Beneath the incoming nanobody, a tyrosine stands directly beside an aspartate on an exposed helix, so a greasy aromatic ring and a negative charge sit side by side. They belong to the adenylate kinase isoenzyme 6 homolog from Nematocera, the target here. Further helices add glutamates, a glutamine, isoleucines and a phenylalanine to the site. The structures and every gain, loss or tie below are computed, not measured.

Target: MKKLPNILLTGTPGVGKSRLAKEISQKLDLKWLDVSSIAKKNDFISGQDKVLDCPILDEDALLDHLEPLLEKGGNVLEYHACEMFPERWFHLVFVIRCNNTILYDRLAKRKYNEKKLQSNIECEIFQTILEEAQDSYQEDIIHELTNETDEQFHENVTKIEELVNSWHDENK

Starting nanobody: EVQLVESGGGLVQAGGSLRLSCVASGITLKDNFVAWYRQPPGNERDWVATIYRDRTLYADSVKGRFTVSRDNAKNTLYLQMNSLEPEDTATYYCWDITSRIWGQGTLVTVSS

This is the structural model for those sequences.
């Protein structure tokens, strides 16, 4: 079997991570690991954040579940945070970005309370996820991608394919 | 040079009202994310309210008591504060979220 990398797709909720992860998974024959869905399906939830109306993740249980999958390689892991994941898991890290105006419009269609909507917009404005990635991973594997339009979506898919192919060539 | 200047703070009795103003220069507030934050004494800044286009968002602690608005002709953001409580005591800042520009703040003190 060809060796395939592990990829992290991260960014603020609403930037289009799931659409990218699905497309990349299909085109590159990678296993899509949707962390939010995995945590829900396996009950890796330790509580509820009533202010933000969202589950509190049981990180230790989740990491134990994911470890054997990441050891095999060939995964695209998708989540709106990154600091909890071991650096050794990922060969490429993509931080997906979106203009604040477009992000607001996308998030306003969700049934968030106002604090959650504001918090997610602030997260993107302050570049919280990008800074987490820069603190957690080596700079040369971090790639910032803007995902605001269908044209940019397709450009991002091509960029990810190119980087994966380059990584594969360097790791034959 | 971008500047945001808050005014209208002061001392008020609990149950009272104040109207804060934030005049912008060097940027246009129309169609930007603009917000009020407050910093209680000895604490971090907390989000209060945001206005963007025709939408307003409020922190739960002020919802129903505070109203944010904008006058695009005067390039001015307003915060109407009613039914003030001692817990509303803070320095109030306006902030253009998109450009990350802060004002200098205006002190509001609510006495019990």

Residues are numbered sequentially along each chain as shown. The tyrosine and aspartate are target Tyr104 and Asp105. In the starting model, binder Phe33 (CDR1) packs against target Asn100, Tyr104 and Ile121. In CDR2, Thr50 hydrogen-bonds to target Gln118, Tyr52 hydrogen-bonds to target Thr101, Arg53 forms a salt bridge with target Asp105, and Arg55 and Leu57 add packing. Framework Lys63 pairs with target Glu114. In CDR3, Trp95 and Ile97 lie against target Ile125. This design is the first baseline.

Trial 1 combines three mutations: tyrosine 52 to histidine, arginine 53 to glutamine and threonine 98 to aspartate. The modelled interface deteriorates, and the baseline stands. Binder Tyr52 and Arg53 had engaged target Thr101, Tyr104 and Asp105, while Thr98 had no steady partner. The variant's placement is too uncertain to read new contacts. One plausible cost is that glutamine lacks the charge with which arginine pairs with target Asp105.

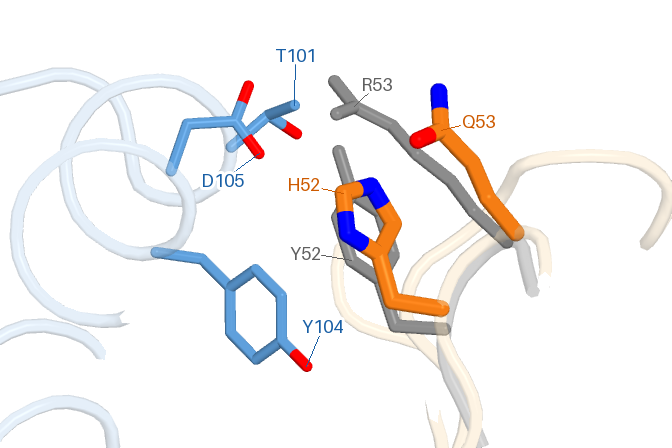
Close-up of tyrosine 52 to histidine and arginine 53 to glutamine near target Thr101, Tyr104 and Asp105, with the old side chains gray, the new ones orange and the target's residues blue. Here and below, any dashes link polar atoms that lie close in one sampled model; the text counts only contacts that most of the models share.

Trial 2 brings arginine 53 to tryptophan, leucine 57 to isoleucine and isoleucine 97 to glutamate. The variant ranks lower than the baseline, which is kept. In the baseline, binder Leu57 packs on target Glu114 and Leu117, and Ile97 on target Ile125; the model gives no dependable replacement for either contact. Placing a charged glutamate where a nonpolar side chain met target Ile125 is probably unfavorable, though the three mutations cannot be separated.

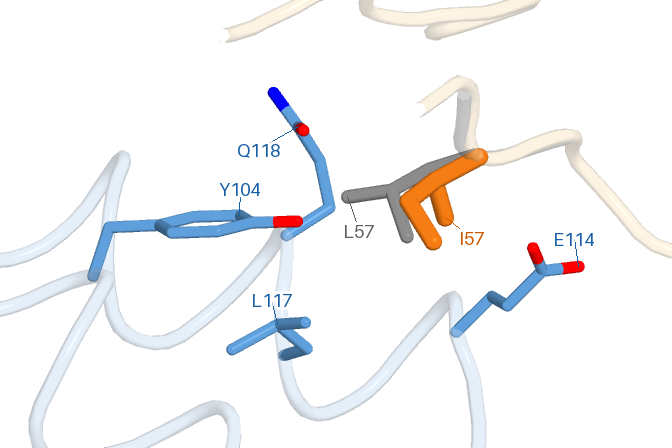
Close-up of leucine 57 to isoleucine, laid onto the earlier design's pose, with target Tyr104, Glu114, Leu117 and Gln118.

Trial 3 joins phenylalanine 33 to leucine, tyrosine 58 to arginine and arginine 100 to tyrosine. Predicted affinity decreases, leaving the baseline unchanged. Binder Phe33 is the main contact at stake, packing on target Asn100, Tyr104 and Ile121; Tyr58 only grazes target Glu114, and Arg100 only grazes Ile125 and Gln127. The new arrangement is unresolved. Leucine stays nonpolar but has no aromatic ring, which may be part of the loss.

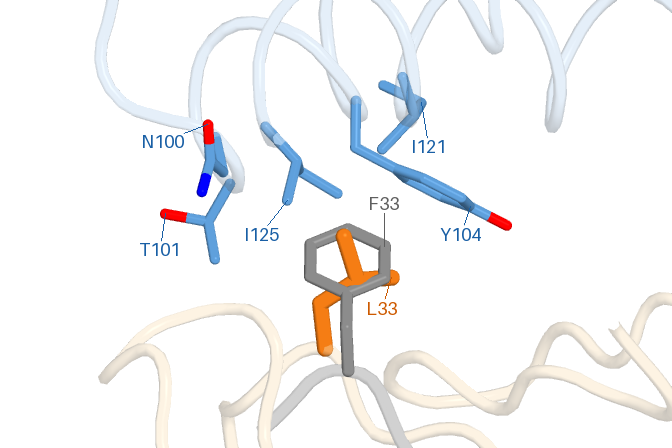
Close-up of phenylalanine 33 to leucine, with target Asn100, Thr101, Tyr104, Ile121 and Ile125.

Trial 4 makes one mutation, arginine 53 to tyrosine. It is predicted to be deleterious, and the baseline remains. Because nothing else changes, the loss belongs to this substitution in this context. Tyrosine carries no positive charge to replace arginine's salt bridge with target Asp105, a likely reason for the decline, although the variant's own contacts cannot be modelled reliably.

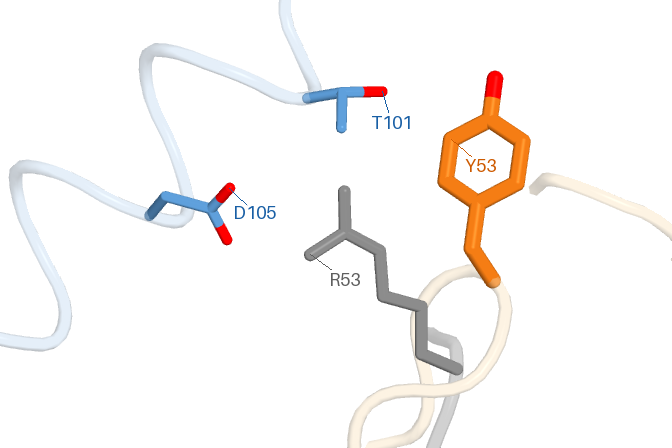
Close-up of arginine 53 to tyrosine, with target Thr101 and Asp105.

Trial 5 tests phenylalanine 33 to methionine, tyrosine 52 to leucine and isoleucine 97 to tryptophan. Computed binding goes down, so the baseline holds. The old side chains at 33 and 52 both pack on target Tyr104, and Ile97 packs on target Ile125. No trustworthy pose shows what succeeds them. Two aromatic rings disappear beside target Tyr104, which may hurt, but tryptophan 97 could equally be responsible.

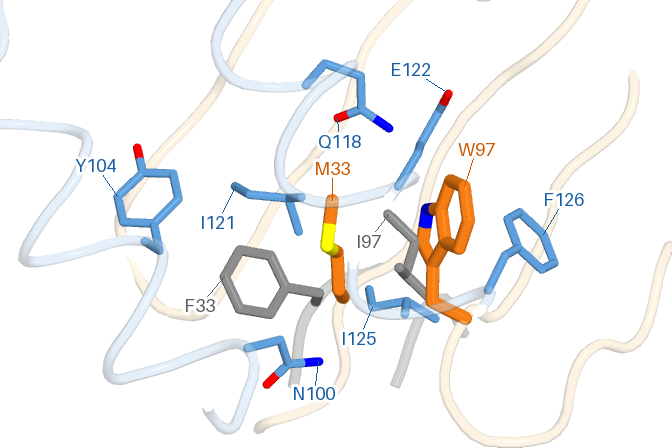
Close-up of phenylalanine 33 to methionine and isoleucine 97 to tryptophan, with target Asn100, Tyr104, Gln118, Ile121, Glu122, Ile125 and Phe126.

Trial 6 isolates phenylalanine 33 to leucine. The variant ranks lower, and the baseline is retained. This time the decline can be assigned to position 33, where phenylalanine packs on target Asn100, Tyr104 and Ile121. The leucine version has no clear modelled placement. The missing aromatic ring is the simplest inferred cause, since leucine is also nonpolar.

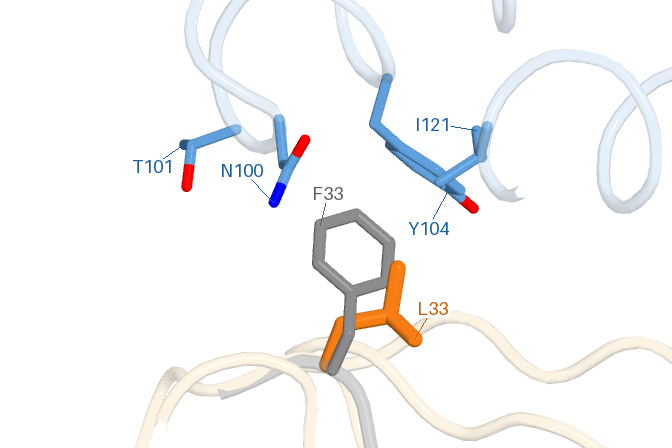
Close-up of phenylalanine 33 to leucine, laid onto the earlier design's pose, with target Asn100, Thr101, Tyr104 and Ile121.

Trial 7 changes isoleucine 97 to leucine and nothing else. The modelled interface improves, and this variant becomes the baseline. Both the old and the new side chain pack on target Ile125, a nonpolar pairing in either case. The listed contacts therefore do not explain the gain.

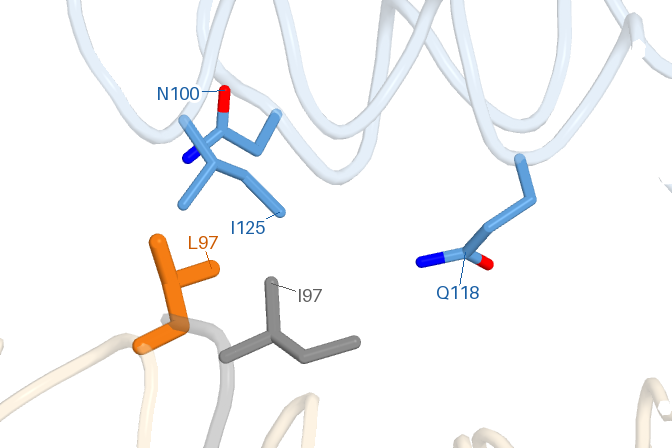
Close-up of isoleucine 97 to leucine, with target Asn100, Gln118 and Ile125.

Trial 8 unites tyrosine 52 to phenylalanine, leucine 97 to alanine and threonine 98 to asparagine. Computed binding goes down, and the baseline stays. Phenylalanine 52 keeps tyrosine's packing on target Thr101 and Tyr104, alanine 97 still touches target Ile125, and asparagine 98 just reaches target Asn100. Elsewhere, binder Phe33 loses its packing on target Asn100, and Arg100 loses a hydrogen bond to the backbone of target Ile125. That lost polar contact may contribute, but no single mutation can be blamed.

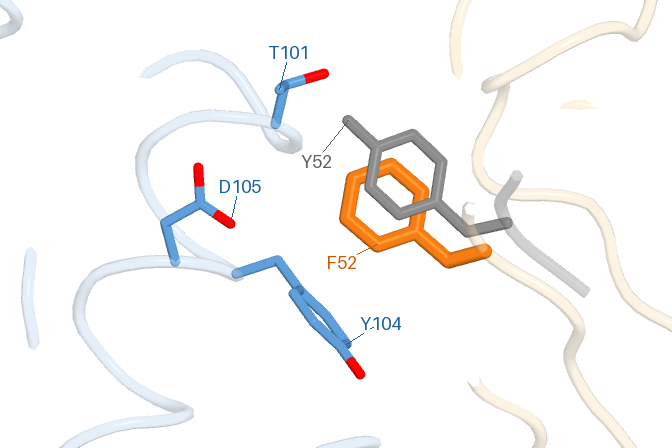
Close-up of tyrosine 52 to phenylalanine, with target Thr101, Tyr104 and Asp105.

Trial 9 introduces arginine 55 to valine, tyrosine 58 to aspartate and arginine 100 to histidine. Predicted affinity decreases sharply, and the baseline is unaltered. Before the change, binder Arg55 packs on target Tyr104, Tyr58 grazes target Glu114, and Arg100 hydrogen-bonds to the backbone of target Ile125. The variant's interface cannot be placed with confidence. Aspartate 58 would bring a negative charge near the like-charged target Glu114, one possible source of trouble among three.

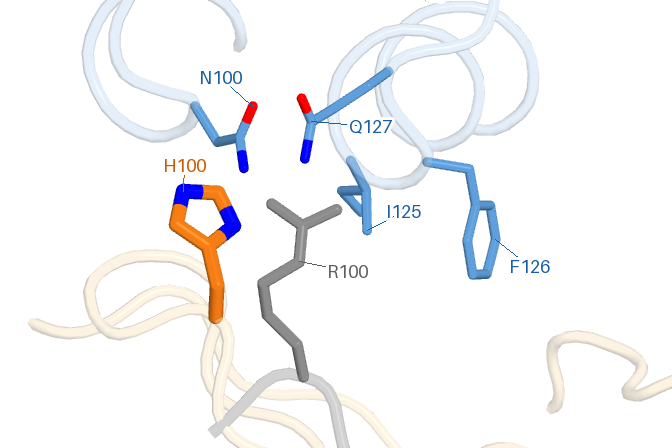
Close-up of arginine 100 to histidine, with target Asn100, Ile125, Phe126 and Gln127.

Trial 10 turns threonine 50 to tyrosine, alone. The mutation is predicted to be strongly deleterious, and the baseline continues. Threonine is small and polar, and it hydrogen-bonds to target Gln118. Tyrosine can also form hydrogen bonds, so its much greater bulk is the likelier problem, although the model offers no firm pose to confirm this.

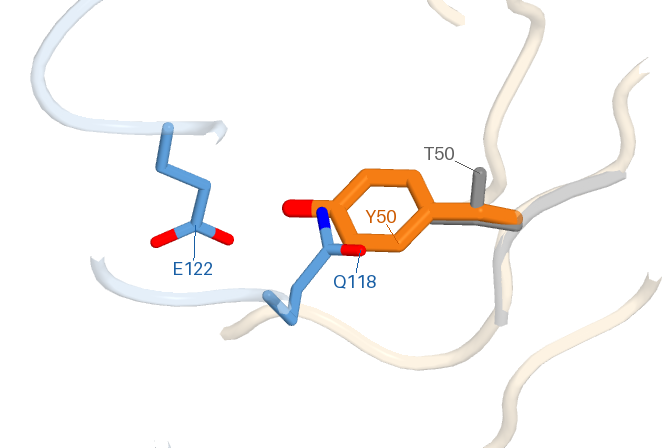
Close-up of threonine 50 to tyrosine, laid onto the earlier design's pose, with target Gln118 and Glu122.

Trial 11 pairs tyrosine 52 to phenylalanine with tyrosine 58 to histidine and threonine 98 to asparagine. The modelled interface improves, and all three mutations enter the baseline. Phenylalanine 52 packs on target Thr101 but no longer on Tyr104. Histidine 58 gains a hydrogen bond from its backbone to target Glu114, where tyrosine merely grazed it, and asparagine 98 lightly meets target Asn100 and Ile125. The added hydrogen bond may help, but the gain belongs to the set.

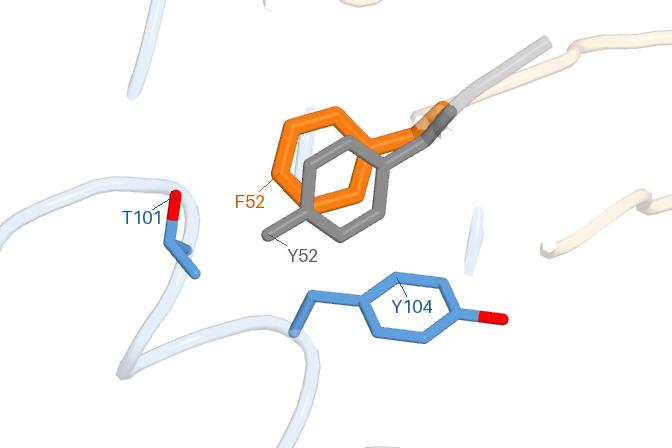
Close-up of tyrosine 52 to phenylalanine, with target Thr101 and Tyr104.

Trial 12 applies phenylalanine 52 to leucine, leucine 97 to isoleucine and arginine 100 to glycine. The variant ranks far lower, and the baseline persists. Leucine 52 packs on target Tyr104 and Ile121, and isoleucine 97 gains a backbone hydrogen bond to target Asn100. Binder Tyr37 also gains contacts with target Gln118 and Glu122. Against this, Phe33 loses target Ile121 and Ile125, and glycine 100 has no side chain to replace arginine's packing on target Phe126 or its hydrogen bonds to the backbone of Ile125 and Phe126. That last loss may weigh heavily.

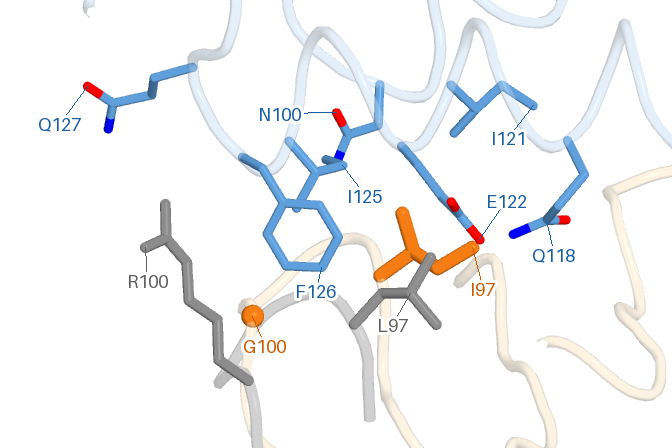
Close-up of leucine 97 to isoleucine and arginine 100 to glycine, with target Asn100, Gln118, Ile121, Glu122, Ile125, Phe126 and Gln127.

Trial 13 carries arginine 53 to tyrosine, leucine 97 to alanine and serine 99 to asparagine. Computed binding goes up, and the trio joins the baseline. By now binder Arg53 only grazes target Thr101, without its original salt bridge to Asp105; tyrosine packs on Thr101 instead. Alanine 97 contacts target Glu122 rather than Ile125, and asparagine 99 touches nothing steadily. Phe33 gains target Gln118 but loses Asn100 and Tyr104, Phe52 gains Ile121, Arg55 gains Thr101, and Tyr37 loses its hydrogen bond to Glu122. With no charge pairing left to sacrifice at position 53, tyrosine's aromatic surface may be an advantage there, though the mutations are not separated.

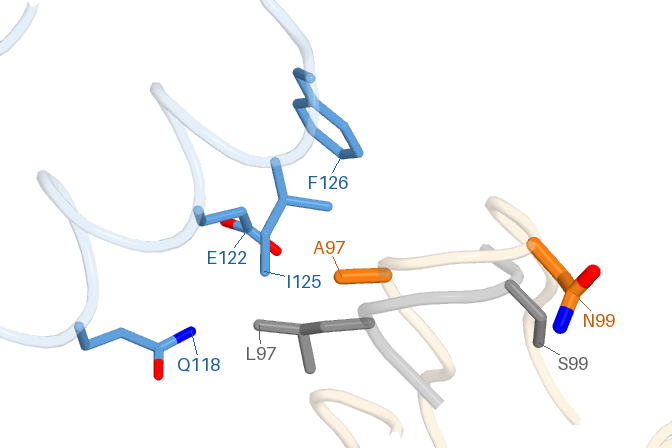
Close-up of leucine 97 to alanine and serine 99 to asparagine, with target Gln118, Glu122, Ile125 and Phe126.

Trial 14 reverses one position, histidine 58 to tyrosine. It is predicted to be neutral, and the baseline is kept. Either residue makes the same backbone hydrogen bond to target Glu114. Since the side chain does not form that bond, exchanging it plausibly matters little.

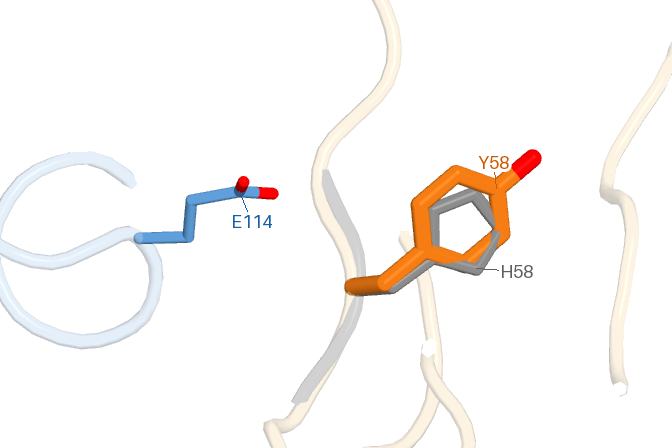
Close-up of histidine 58 to tyrosine, with target Glu114.

Trial 15 groups phenylalanine 33 to alanine, tyrosine 53 to arginine and asparagine 98 to threonine. Predicted affinity decreases greatly, and the baseline survives. Binder Phe33 packs on target Gln118, Ile121 and Ile125, Tyr53 packs on target Thr101, and Asn98 grazes Ile125. None of the replacements can be positioned reliably. Alanine offers far less nonpolar surface than phenylalanine, a probable but unisolated contributor.

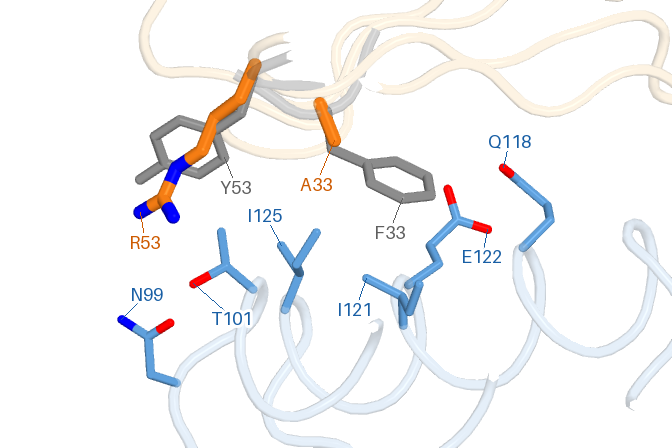
Close-up of phenylalanine 33 to alanine and tyrosine 53 to arginine, laid onto the earlier design's pose, with target Asn99, Thr101, Gln118, Ile121, Glu122 and Ile125.

Trial 16 merges phenylalanine 33 to valine, leucine 57 to phenylalanine and arginine 100 to asparagine. The modelled interface deteriorates severely, and the baseline is preserved. The whole pose shifts. Valine 33 packs only on target Tyr104; phenylalanine 57 gains Tyr104 but loses Gln118. Asparagine 98 gains a hydrogen bond to target Thr101, while Trp95 gives up one to Glu122. Asparagine 100 barely reaches target Ile125 and Phe126 and, being uncharged, cannot replace arginine's salt bridge with target Glu131, a likely part of the loss.

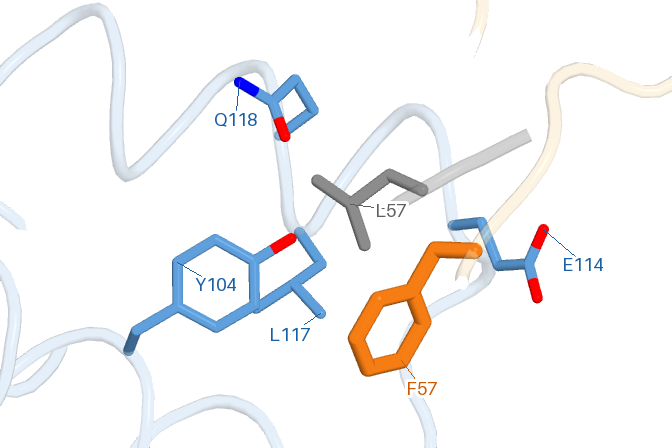
Close-up of leucine 57 to phenylalanine, with target Tyr104, Glu114, Leu117 and Gln118.

Trial 17 assembles phenylalanine 33 to leucine, tyrosine 53 to arginine and alanine 97 to valine. The variant ranks far lower, and the baseline is not replaced. The old residues pack on target Gln118, Ile121 and Ile125 (Phe33), Thr101 (Tyr53) and Glu122 (Ala97); their successors have no settled contacts. Losing the ring at 33 is again a reasonable suspect, but the other two changes may share the cost.

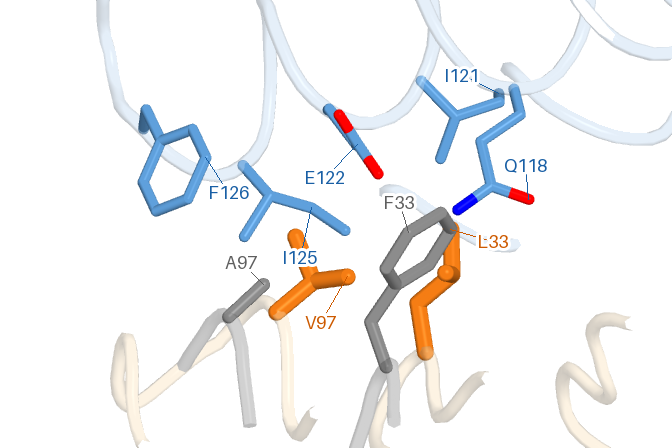
Close-up of phenylalanine 33 to leucine and alanine 97 to valine, with target Gln118, Ile121, Glu122, Ile125 and Phe126.

Trial 18 contains threonine 56 to asparagine, alanine 97 to phenylalanine and arginine 100 to leucine. Computed binding goes down markedly, and the baseline is left as it was. Threonine 56 had no steady partner, and alanine 97 packs on target Glu122. Arg100 bonds to the backbone of target Phe126, packs on that residue and pairs with target Glu131. Leucine has no charge for that pairing, a plausible cost, though the pose is unclear and phenylalanine 97 may also interfere.

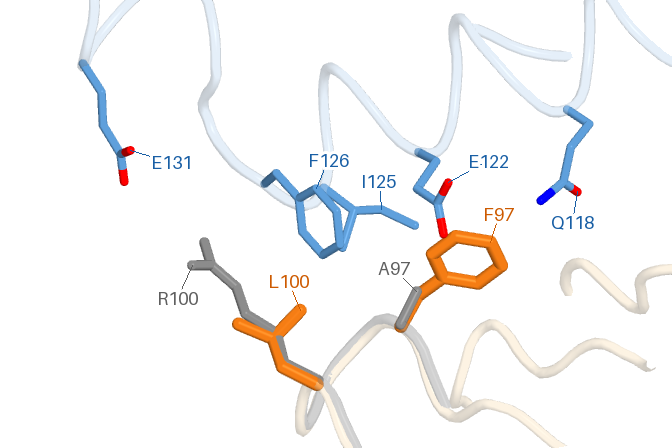
Close-up of alanine 97 to phenylalanine and arginine 100 to leucine, laid onto the earlier design's pose, with target Gln118, Glu122, Ile125, Phe126 and Glu131.

The overall best is therefore the variant from trial 13, which ranks far higher than the starting design and has a confidently modelled interface.

Final design: EVQLVESGGGLVQAGGSLRLSCVASGITLKDNFVAWYRQPPGNERDWVATIFYDRTLHADSVKGRFTVSRDNAKNTLYLQMNSLEPEDTATYYCWDANNRIWGQGTLVTVSS

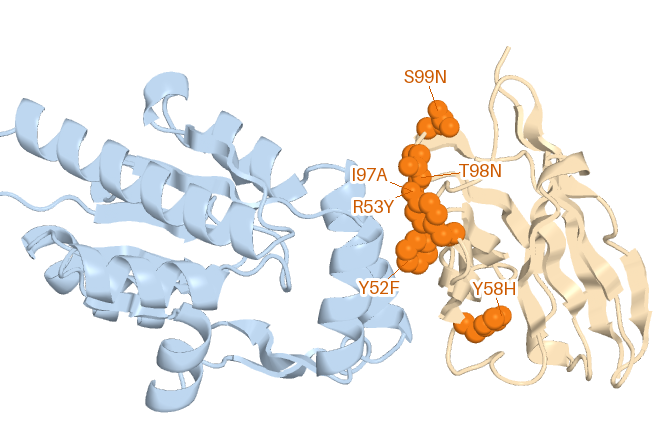
The whole final complex, with the target pale blue, the binder pale orange and the side chains that differ from the start shown as orange spheres.

For this target, the predictions favor an aromatic center with charged and polar contacts around it. Position 33 gives the firmest lesson: phenylalanine is favored against target Gln118, Ile121 and Ile125. Leucine alone is worse, and every set containing leucine, methionine, valine or alanine there also loses. At position 50, small, polar threonine suits target Gln118, while bulky tyrosine is strongly disfavored.

Arginine 100 is best kept for target Phe126 and Glu131. All five replacements tried there lose, but always alongside other mutations. Arginine 55, which pairs with target Asp105 in the final model, also looks worth keeping, on the thinner evidence of one combined trial. Trp47, Lys63 and Trp95 contribute modelled contacts but are never tested.

Other positions depend on context. Tyrosine 53 loses when it replaces an arginine paired with target Asp105, yet belongs to a winning set once that pairing is gone. Phenylalanine at 52 appears in the best design, and both sets with leucine there fail. At 97, leucine beats isoleucine early on, while alanine appears in one losing set and one winning set; glutamate and the bulkier tryptophan and phenylalanine occur only in losing sets. At 58, histidine and tyrosine are equivalent in the final context, whereas an aspartate facing target Glu114 is a risk best avoided.